Student: Which surface of the target does this antibody Fv cover? The target is an anti-sigma factor antagonist from Trebonia.

Target sequence: MNDQAGPVTPVVVVLPPEIDVTNCDEVFEQLAEVLAPGIGTVVADMTGTSFCDSSGVHAIMRAYESAAARDITMRLAVSPDGSVRRVLELIGAARLMPVHETLEDALSAA

Starting design: VH: QVQLVQSGAEVKKPGASVKVSCKASGYTLTNAIFHWVRQAPGQGLEWIGKIYTGSDYTHFNQKFEDRATLTVDRSTSTVYMELSSLRSEDTAVYYCAKNGSLFPVYWGQGTTVTVSS VL: DIQMTQSPSSLSASVGDRVTITCRTSGNINNELAWYQQKPGKAPKLLIYNANKLEDAVPSRFSGSGSGTDYTLTISSLQPEDFATYYCQHNDFLGSTFGGGTKVEIK

The two are predicted to dock like this:
């Protein structure tokens, strides 16, 4: 685990390999838990997520809206060659939340 | 802490447009979600739309899609709603509201718009 | 678009009564629902969020319940200051809808 030095370090939340109706509430709570005063950026790491249905996308987008309402930037890292990116695009979530192809890109974005 | 102050009452003729302002204080508009909601006399609350100030993305109630425009001026911390092609049934109090987390919590005082011939 | 049917449209009750107000939705909204109180001439005030979570500084006589497409606001012991109109709201990144409102009158 590498700590990033500096006055503001993004918080990374690693999401499960599969997200559906059975765990989407837990995914929302996992993301919402880190939305505290003083946090500037959260990265939802889905690079290890191979499946996410509409209930999972909905939970993630609720967390994004909670972050936005608190002036916290939320970014998403998603593998470029999987179905998860397609679901995000079809549901319209990608128009709202920045989606990156690697965790490194999500962490280094400005 | 967050205060939303809206522009004053407007009287308009059918066919005109109105632009209502909502100035936020005690909060930066880097990332925020603002809703616009109206209430005709004696009627319930009607959602017009919302704007995500971080991306400028807007989403509208289908009823207003063709006539409503939401914008933000970050330099003045002000959100705007413009409604065009006014008719008498657009007479209402118009509210801006900001999400506290997942729902609107901070509300402006309301702006009365009267459309009369 | 989610349609919201709120009932009753009005009711009369006495101080101390238990009051229930329902909101039914056209599709599952996964507890993404809030309840508001509005007094004449005032902006709405948030009471309950995420179906069952009490907003800060709201009296504990207010509670929310339900899931899926059926949601309820309960006032366990009605007080004189609870005379108001109550609204449910669904909100998510795909849009938002308010219920038609319930006017609560004190007998």
């Amino acid at each position: 685990m590498n700590d990033q030095a500096g006055p503001v370090t993004p918080v990374v939340v690693v999401l499960p390999p599969e997200i559906d109706v059975t765990n989407c509430d837990e995914v929302f709570e996992q993301l919402a838990e880190v939305l505290a005063p003083g946090i500037g950026t959260v990265v939802a790491d889905m690079t290890g997520t191979s499946f996410c249905d509409s209930s999972g996308v909905h939970a993630i987008m609720r967390a994004y809206e909670s972050a936005a309402a608190r002036d916290i930037t939320m970014r998403l890292a998603v593998s470029p060659d999987g179905s998860v990116r397609r679901v995000l695009e079809l549901i319209g979530a990608a128009r709202l939340m920045p989606v990156h192809e690697t965790l490194e890109d999500a962490l280094s974005a400005a | 802490q967050v205060q939303l102050v809206q522009s004053g009452a407007e009287v308009k003729k059918p066919g005109a447009s109105v632009k209502v302002s909502c100035k936020a204080s005690g909060y930066t508009l880097t990332n925020a979600i603002f809703h616009w909601v109206r209430q005709a006399p004696g009627q319930g609350l009607e959602w017009i739309g919302k704007i995500y100030t971080g991306s400028d993305y807007t989403h509208f109630n289908q009823k207003f899609e063709d006539r409503a425009t939401l914008t933000v001026d970050r330099s003045t911390s002000t959100v705007y709603m413009e409604l065009s092609s006014l008719r008498s049934e657009d007479t209402a109090v118009y509210y801006c509201a900001k999400n506290g987390s997942l729902f609107p919590v901070y509300w402006g005082q309301g702006t009365t718009v009267t459309v009369s011939s | 678009d989610i349609q919201m049917t709120q009932s009753p449209s009005s009711l009369s009750a006495s101080v101390g009564d238990r009051v229930t107000i329902t909101c039914r939705t056209s599709g599952n909204i996964n507890n993404e629902l809030a309840w508001y109180q509005q007094k004449p001439g005032k902006a709405p005030k948030l009471l309950i969020y995420n179906a069952n979570k009490l907003e800060d500084a709201v009296p504990s006589r207010f509670s929310g319940s339900g899931s899926g497409t059926d949601y309820t606001l309960t006032i366990s012991s009605l007080q004189p200051e609870d005379f108001a109109t109550y609204y449910c709201q669904h909100n998510d990144f795909l849009g938002s809808t308010f219920g038609g409102g319930t006017k609560v009158e004190i007998k």

Tutor: It covers a mostly helical surface, from H58 to D71 and from I91 to L96. Binder residues carry HC or LC for the heavy or light chain, unprefixed residues are the target's, and numbering is sequential along each chain. All structures and binding effects here are computed, not measured. Each trial modifies the template, the best design so far.

Student: Trial 1 is HC A32S + HC S101D. The alanine grazes A68, and the serine hydrogen-bonds to S66. What happens?

Tutor: The pair is predicted to be beneficial and enters the template. HC D101 keeps the S66 bond and adds a salt bridge to R70, HC S32 still grazes A68, and HC T30 gains a hydrogen bond to D71. The charge pairing probably helps, though neither substitution is tested alone.

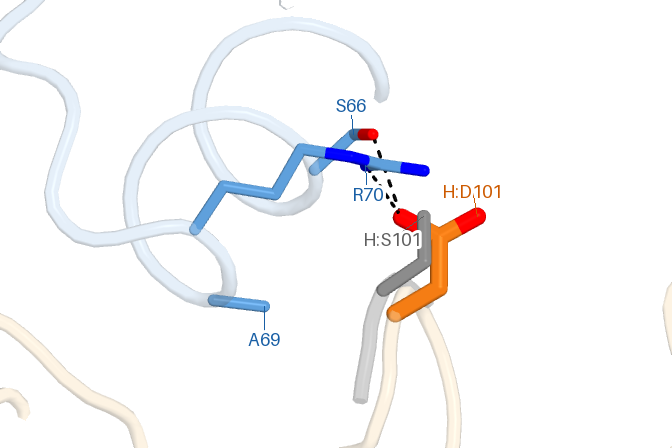
HC S101D beside S66, A69 and R70, with the old side chain gray, the new one orange and target residues blue. In every panel, a dashed line is a polar contact in that particular model; the text counts only contacts that most of the models share.

Student: Trial 2 is HC D101L + HC L102G, replacing that aspartate and a leucine lying against R62, E65 and S66.

Tutor: The calculation strongly disfavors it and finds no reliable binding pose. Losing a salt bridge and the neighboring packing together may leave the loop unanchored.

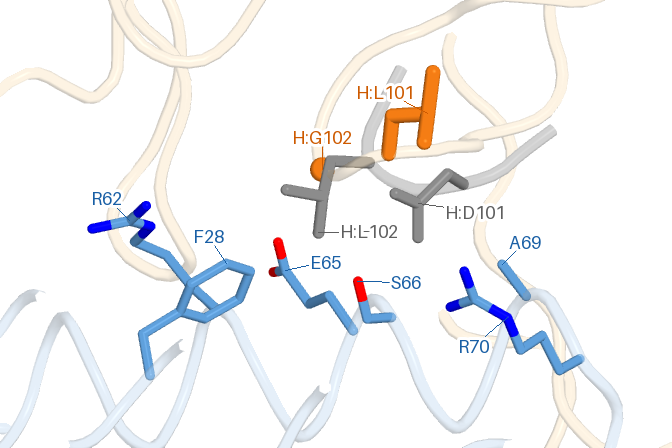
HC D101L + HC L102G near R62, E65, S66 and R70.

Student: What about trial 3, HC N99Q + HC G100D + LC E32M? Both HC residues brush A69, and the glutamate rests against R62.

Tutor: This is predicted to be helpful and becomes the template. HC Q99 hydrogen-bonds to E65 and packs against A69, HC D100 only brushes A69, and LC M32 stays against R62. Nearby, HC I33 gains A69 and LC F93 gains E65, while HC N31 loses A68. Glutamine's longer reach may matter, but the credit cannot be separated.

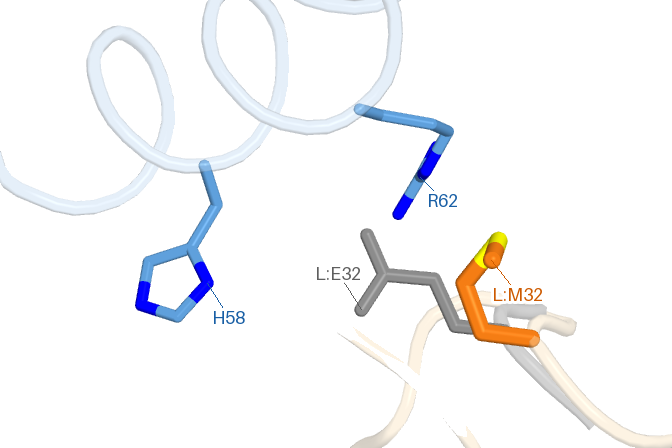
LC E32M beside H58 and R62.

Student: Trial 4 is HC Y52A + LC D92R. The tyrosine lies against Y64, E65 and L96 and hydrogen-bonds to E65; the aspartate hardly reaches H58 and E65.

Tutor: It is predicted to be very harmful, and the antibody cannot be placed with confidence. Alanine lacks both ring and hydroxyl, a plausible cause, although the charge reversal could contribute.

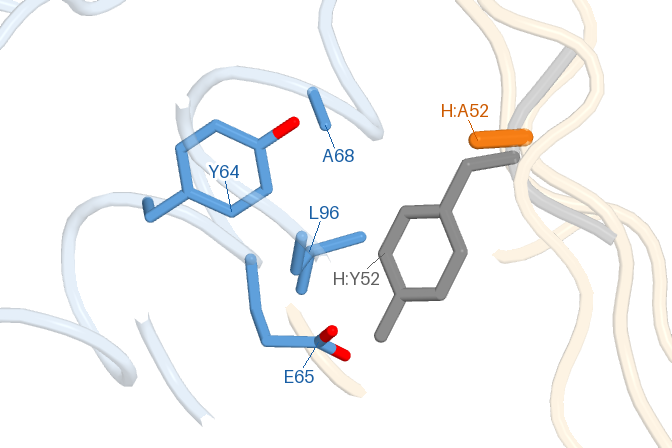
HC Y52A laid onto the template's pose, with Y64, E65, A68 and L96.

Student: Trial 5 is HC Y52S + HC D101S + HC L102G. It changes the same tyrosine, the aspartate bonded to S66 and R70, and the leucine against R62 and S66.

Tutor: It is strongly disfavored, with no dependable pose. The smaller side chains probably give up too much contact in both loops.

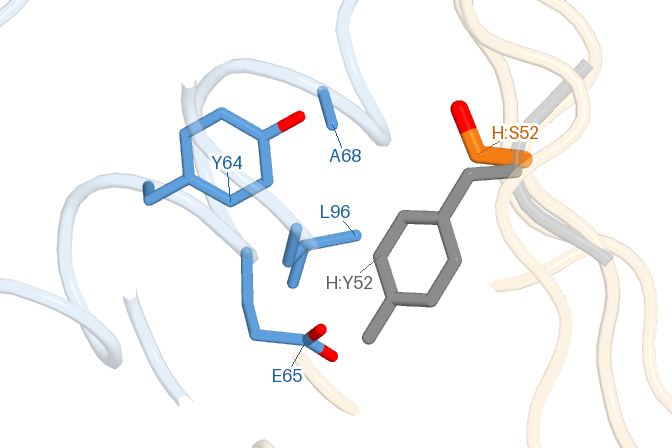
HC Y52S laid onto the template's pose, with Y64, E65, A68 and L96.

Student: Trial 6, HC Y52N + HC Y57L, replaces that tyrosine and another that covers R95 and L96. How does it fare?

Tutor: It is predicted to be highly deleterious, and no trustworthy pose emerges. The surface around L96 may need broad aromatic rings, which neither replacement supplies.

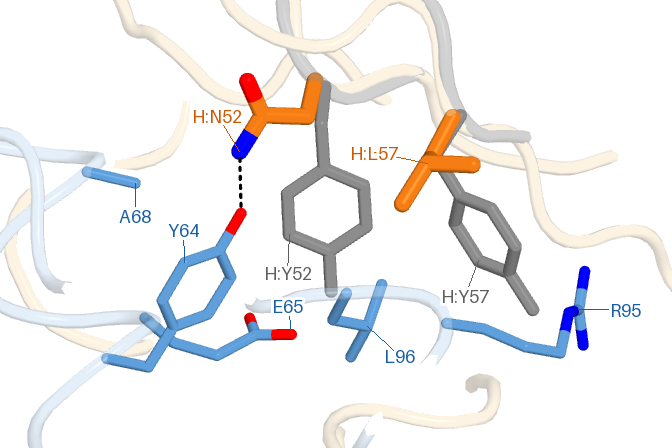
HC Y52N + HC Y57L near Y64, E65, R95 and L96.

Student: Trial 7 is HC N31H + HC L102Y + LC I29T. The asparagine meets D71 through packing and backbone hydrogen bonds, the leucine touches R62 and S66, and the isoleucine skims R62.

Tutor: The calculation disfavors it heavily. HC H31 contacts A68, D71 and T73, and HC Y102 adds F28, while LC T29 has no lasting contact and HC I33 loses A69. These contacts do not readily explain so large a decline.

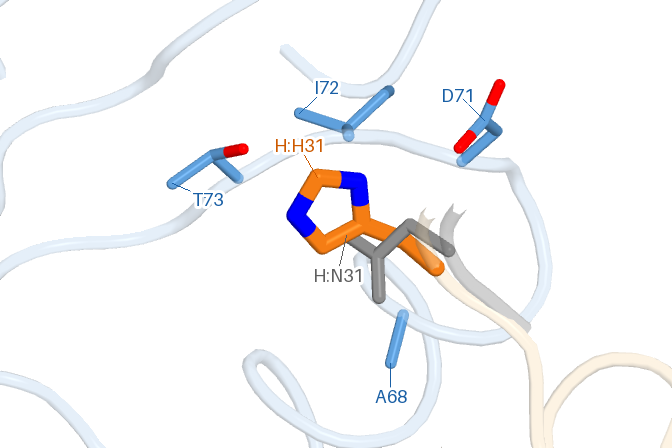
HC N31H beside A68, D71, I72 and T73.

Student: In trial 8, HC S32R + HC I33V, the serine lightly touches A68 and A69, and the isoleucine sits against E65, A68 and A69.

Tutor: The pair is predicted to be harmful. HC R32 forms a salt bridge with D71, but HC V33 and LC F93 both lack the template's packing against E65. That loss may outweigh the new charge pair.

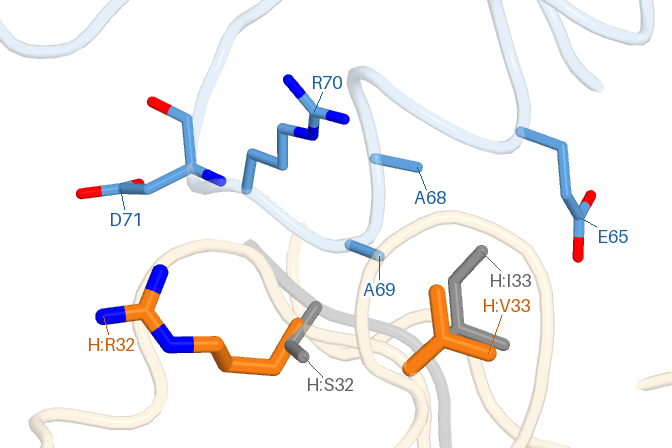
HC S32R + HC I33V near E65, A68, A69 and D71.

Student: Trial 9 is HC T30N + HC S32L, changing the same serine and a threonine that hydrogen-bonds to D71.

Tutor: It is disfavored by the calculation. HC N30 loses that bond, and HC L32 only skims A68, A69 and D71, so a polar contact seems to go with little in return.

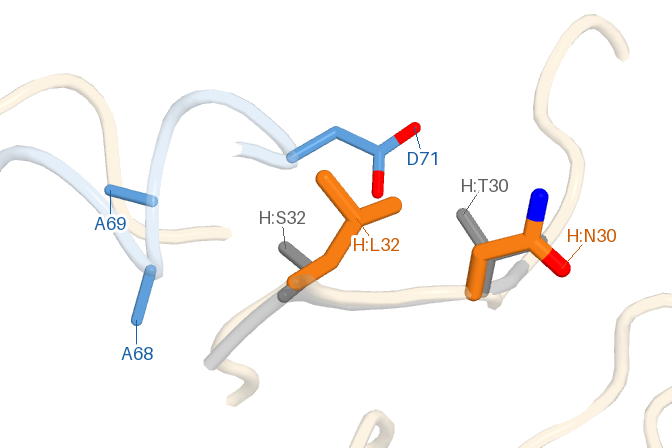
HC T30N + HC S32L beside A68, A69 and D71.

Student: And trial 10, HC L102D + LC D92E? The leucine rests against R62 and S66, and the aspartate grazes H58 and E65.

Tutor: It is predicted to be strongly deleterious. HC D102 forms a salt bridge with R62 and LC E92 hydrogen-bonds to H58. Some packing is gained elsewhere, but HC I33 loses A68 and A69, and LC F93 loses H58. The new polar bonds may not repay the disturbed packing and the cost of stripping water from a charge.

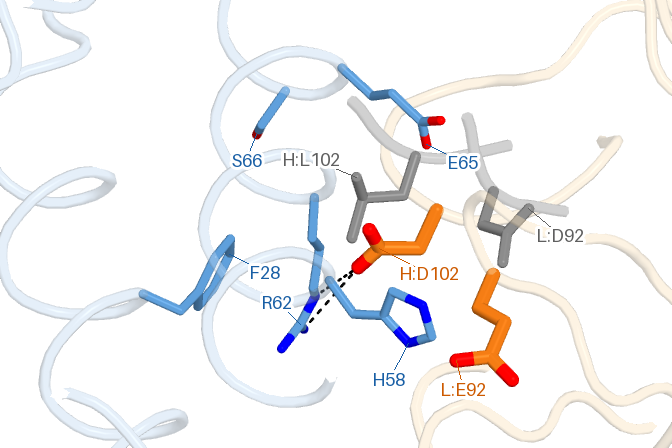
HC L102D + LC D92E near H58, R62, E65 and S66.

Student: Trial 11 is HC Y52S + HC Q99Y. Both old residues hydrogen-bond to E65; the tyrosine also touches Y64 and L96, and the glutamine A69.

Tutor: The calculation strongly disfavors it and cannot settle on a pose. Removing both hydrogen bonds to E65 is a likely reason, and the new ring may crowd the site.

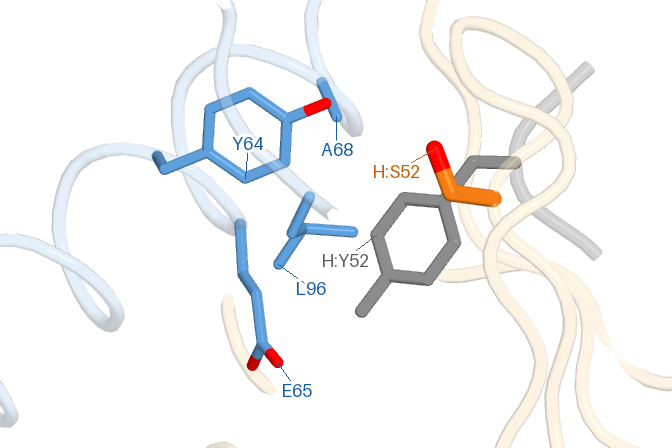
HC Y52S beside Y64, E65, A68 and L96.

Student: Trial 12 is HC N31F + HC Y57T. The asparagine's backbone bonds to D71, and the tyrosine covers R95 and L96.

Tutor: This is predicted to be very harmful. HC F31 lies against A68 and D71 without hydrogen bonds, and HC T57 keeps only L96. HC T30 also loses its D71 bond, and HC I33 loses A69. Both patches probably suffer.

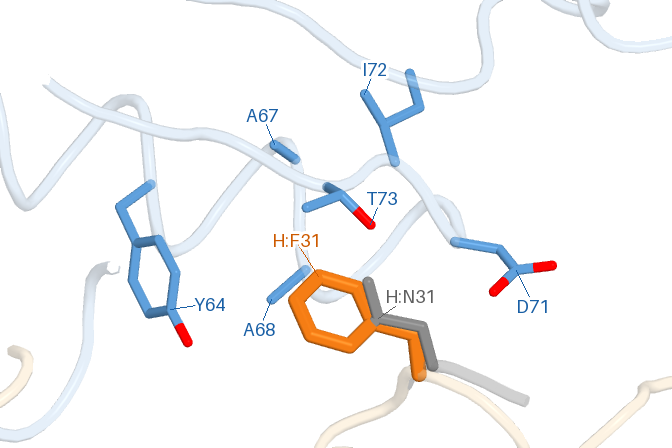
HC N31F near Y64, A68, D71 and T73.

Student: Trial 13, HC Q99I + HC D101L, changes the glutamine that meets E65 and A69 and the aspartate that meets S66 and R70.

Tutor: It is heavily disfavored, leaving no credible pose. Hydrocarbon side chains cannot form those hydrogen bonds or the salt bridge, which probably explains it.

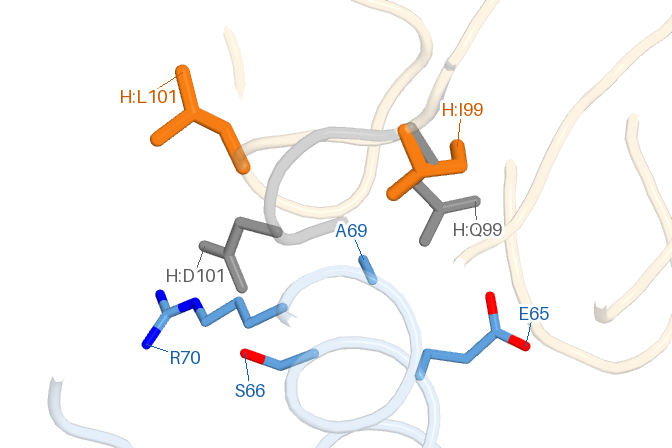
HC Q99I + HC D101L laid onto the template's pose, with E65, S66, A69 and R70.

Student: Trial 14 is HC D101S + LC N91S, replacing the same aspartate and an asparagine that just reaches E65.

Tutor: It is predicted to be highly deleterious, with the pose uncertain. Losing the R70 bridge may contribute, but the starting design has a modelled interface with HC S101, so the LC substitution or the changed surroundings may matter too.

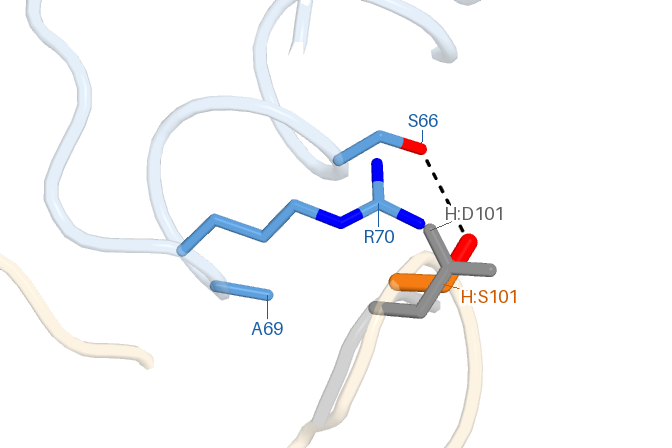
HC D101S beside S66, A69 and R70.

Student: Trial 15 is HC G54S + LC N50L. Neither old residue touches the target consistently.

Tutor: The pair is favored by the calculation and is carried forward. HC S54 still makes no steady contact, LC L50 brushes R62, and HC S32 gains a hydrogen bond to the backbone of A69. The effect may be indirect; the contacts leave it unclear.

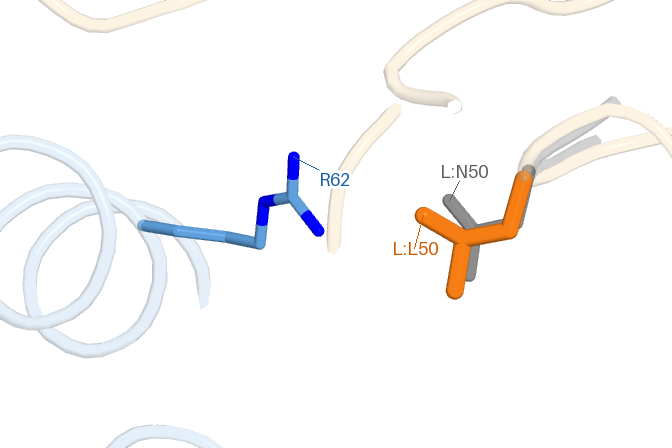
LC N50L beside R62.

Student: Which design is best overall?

Tutor: The one from trial 15, which is predicted to be far better than the start. It carries HC A32S + HC G54S + HC N99Q + HC G100D + HC S101D + LC E32M + LC N50L.

Final design: VH: QVQLVQSGAEVKKPGASVKVSCKASGYTLTNSIFHWVRQAPGQGLEWIGKIYTSSDYTHFNQKFEDRATLTVDRSTSTVYMELSSLRSEDTAVYYCAKQDDLFPVYWGQGTTVTVSS VL: DIQMTQSPSSLSASVGDRVTITCRTSGNINNMLAWYQQKPGKAPKLLIYLANKLEDAVPSRFSGSGSGTDYTLTISSLQPEDFATYYCQHNDFLGSTFGGGTKVEIK

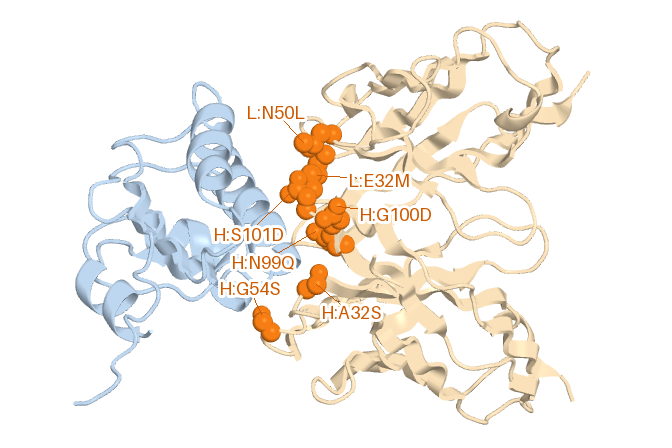
The final complex, with the target pale blue, the binder pale orange and side chains that differ from the start as orange spheres.

Student: So what does this target want from a binder?

Tutor: The predictions favor polar partners for its charged residues: HC K50, HC Y52 and HC Q99 around E65, an aspartate at HC 101 for S66 and R70, and compact polar residues at HC 30 to 32 near A69 and D71. They also favor packing from tyrosines at HC 52 and 57 near L96, and from aliphatic HC I33 and HC L102 along the helix. LC F93, never substituted, covers H58, M61, I91 and A93.

Because substitutions come in groups, individual roles remain inferences. Still, the calculation disfavors designs that shrink those packing residues, remove the partners of E65 or R70, or put bulky side chains at HC 31 or 32. It also disfavors new salt bridges that come at the expense of existing packing.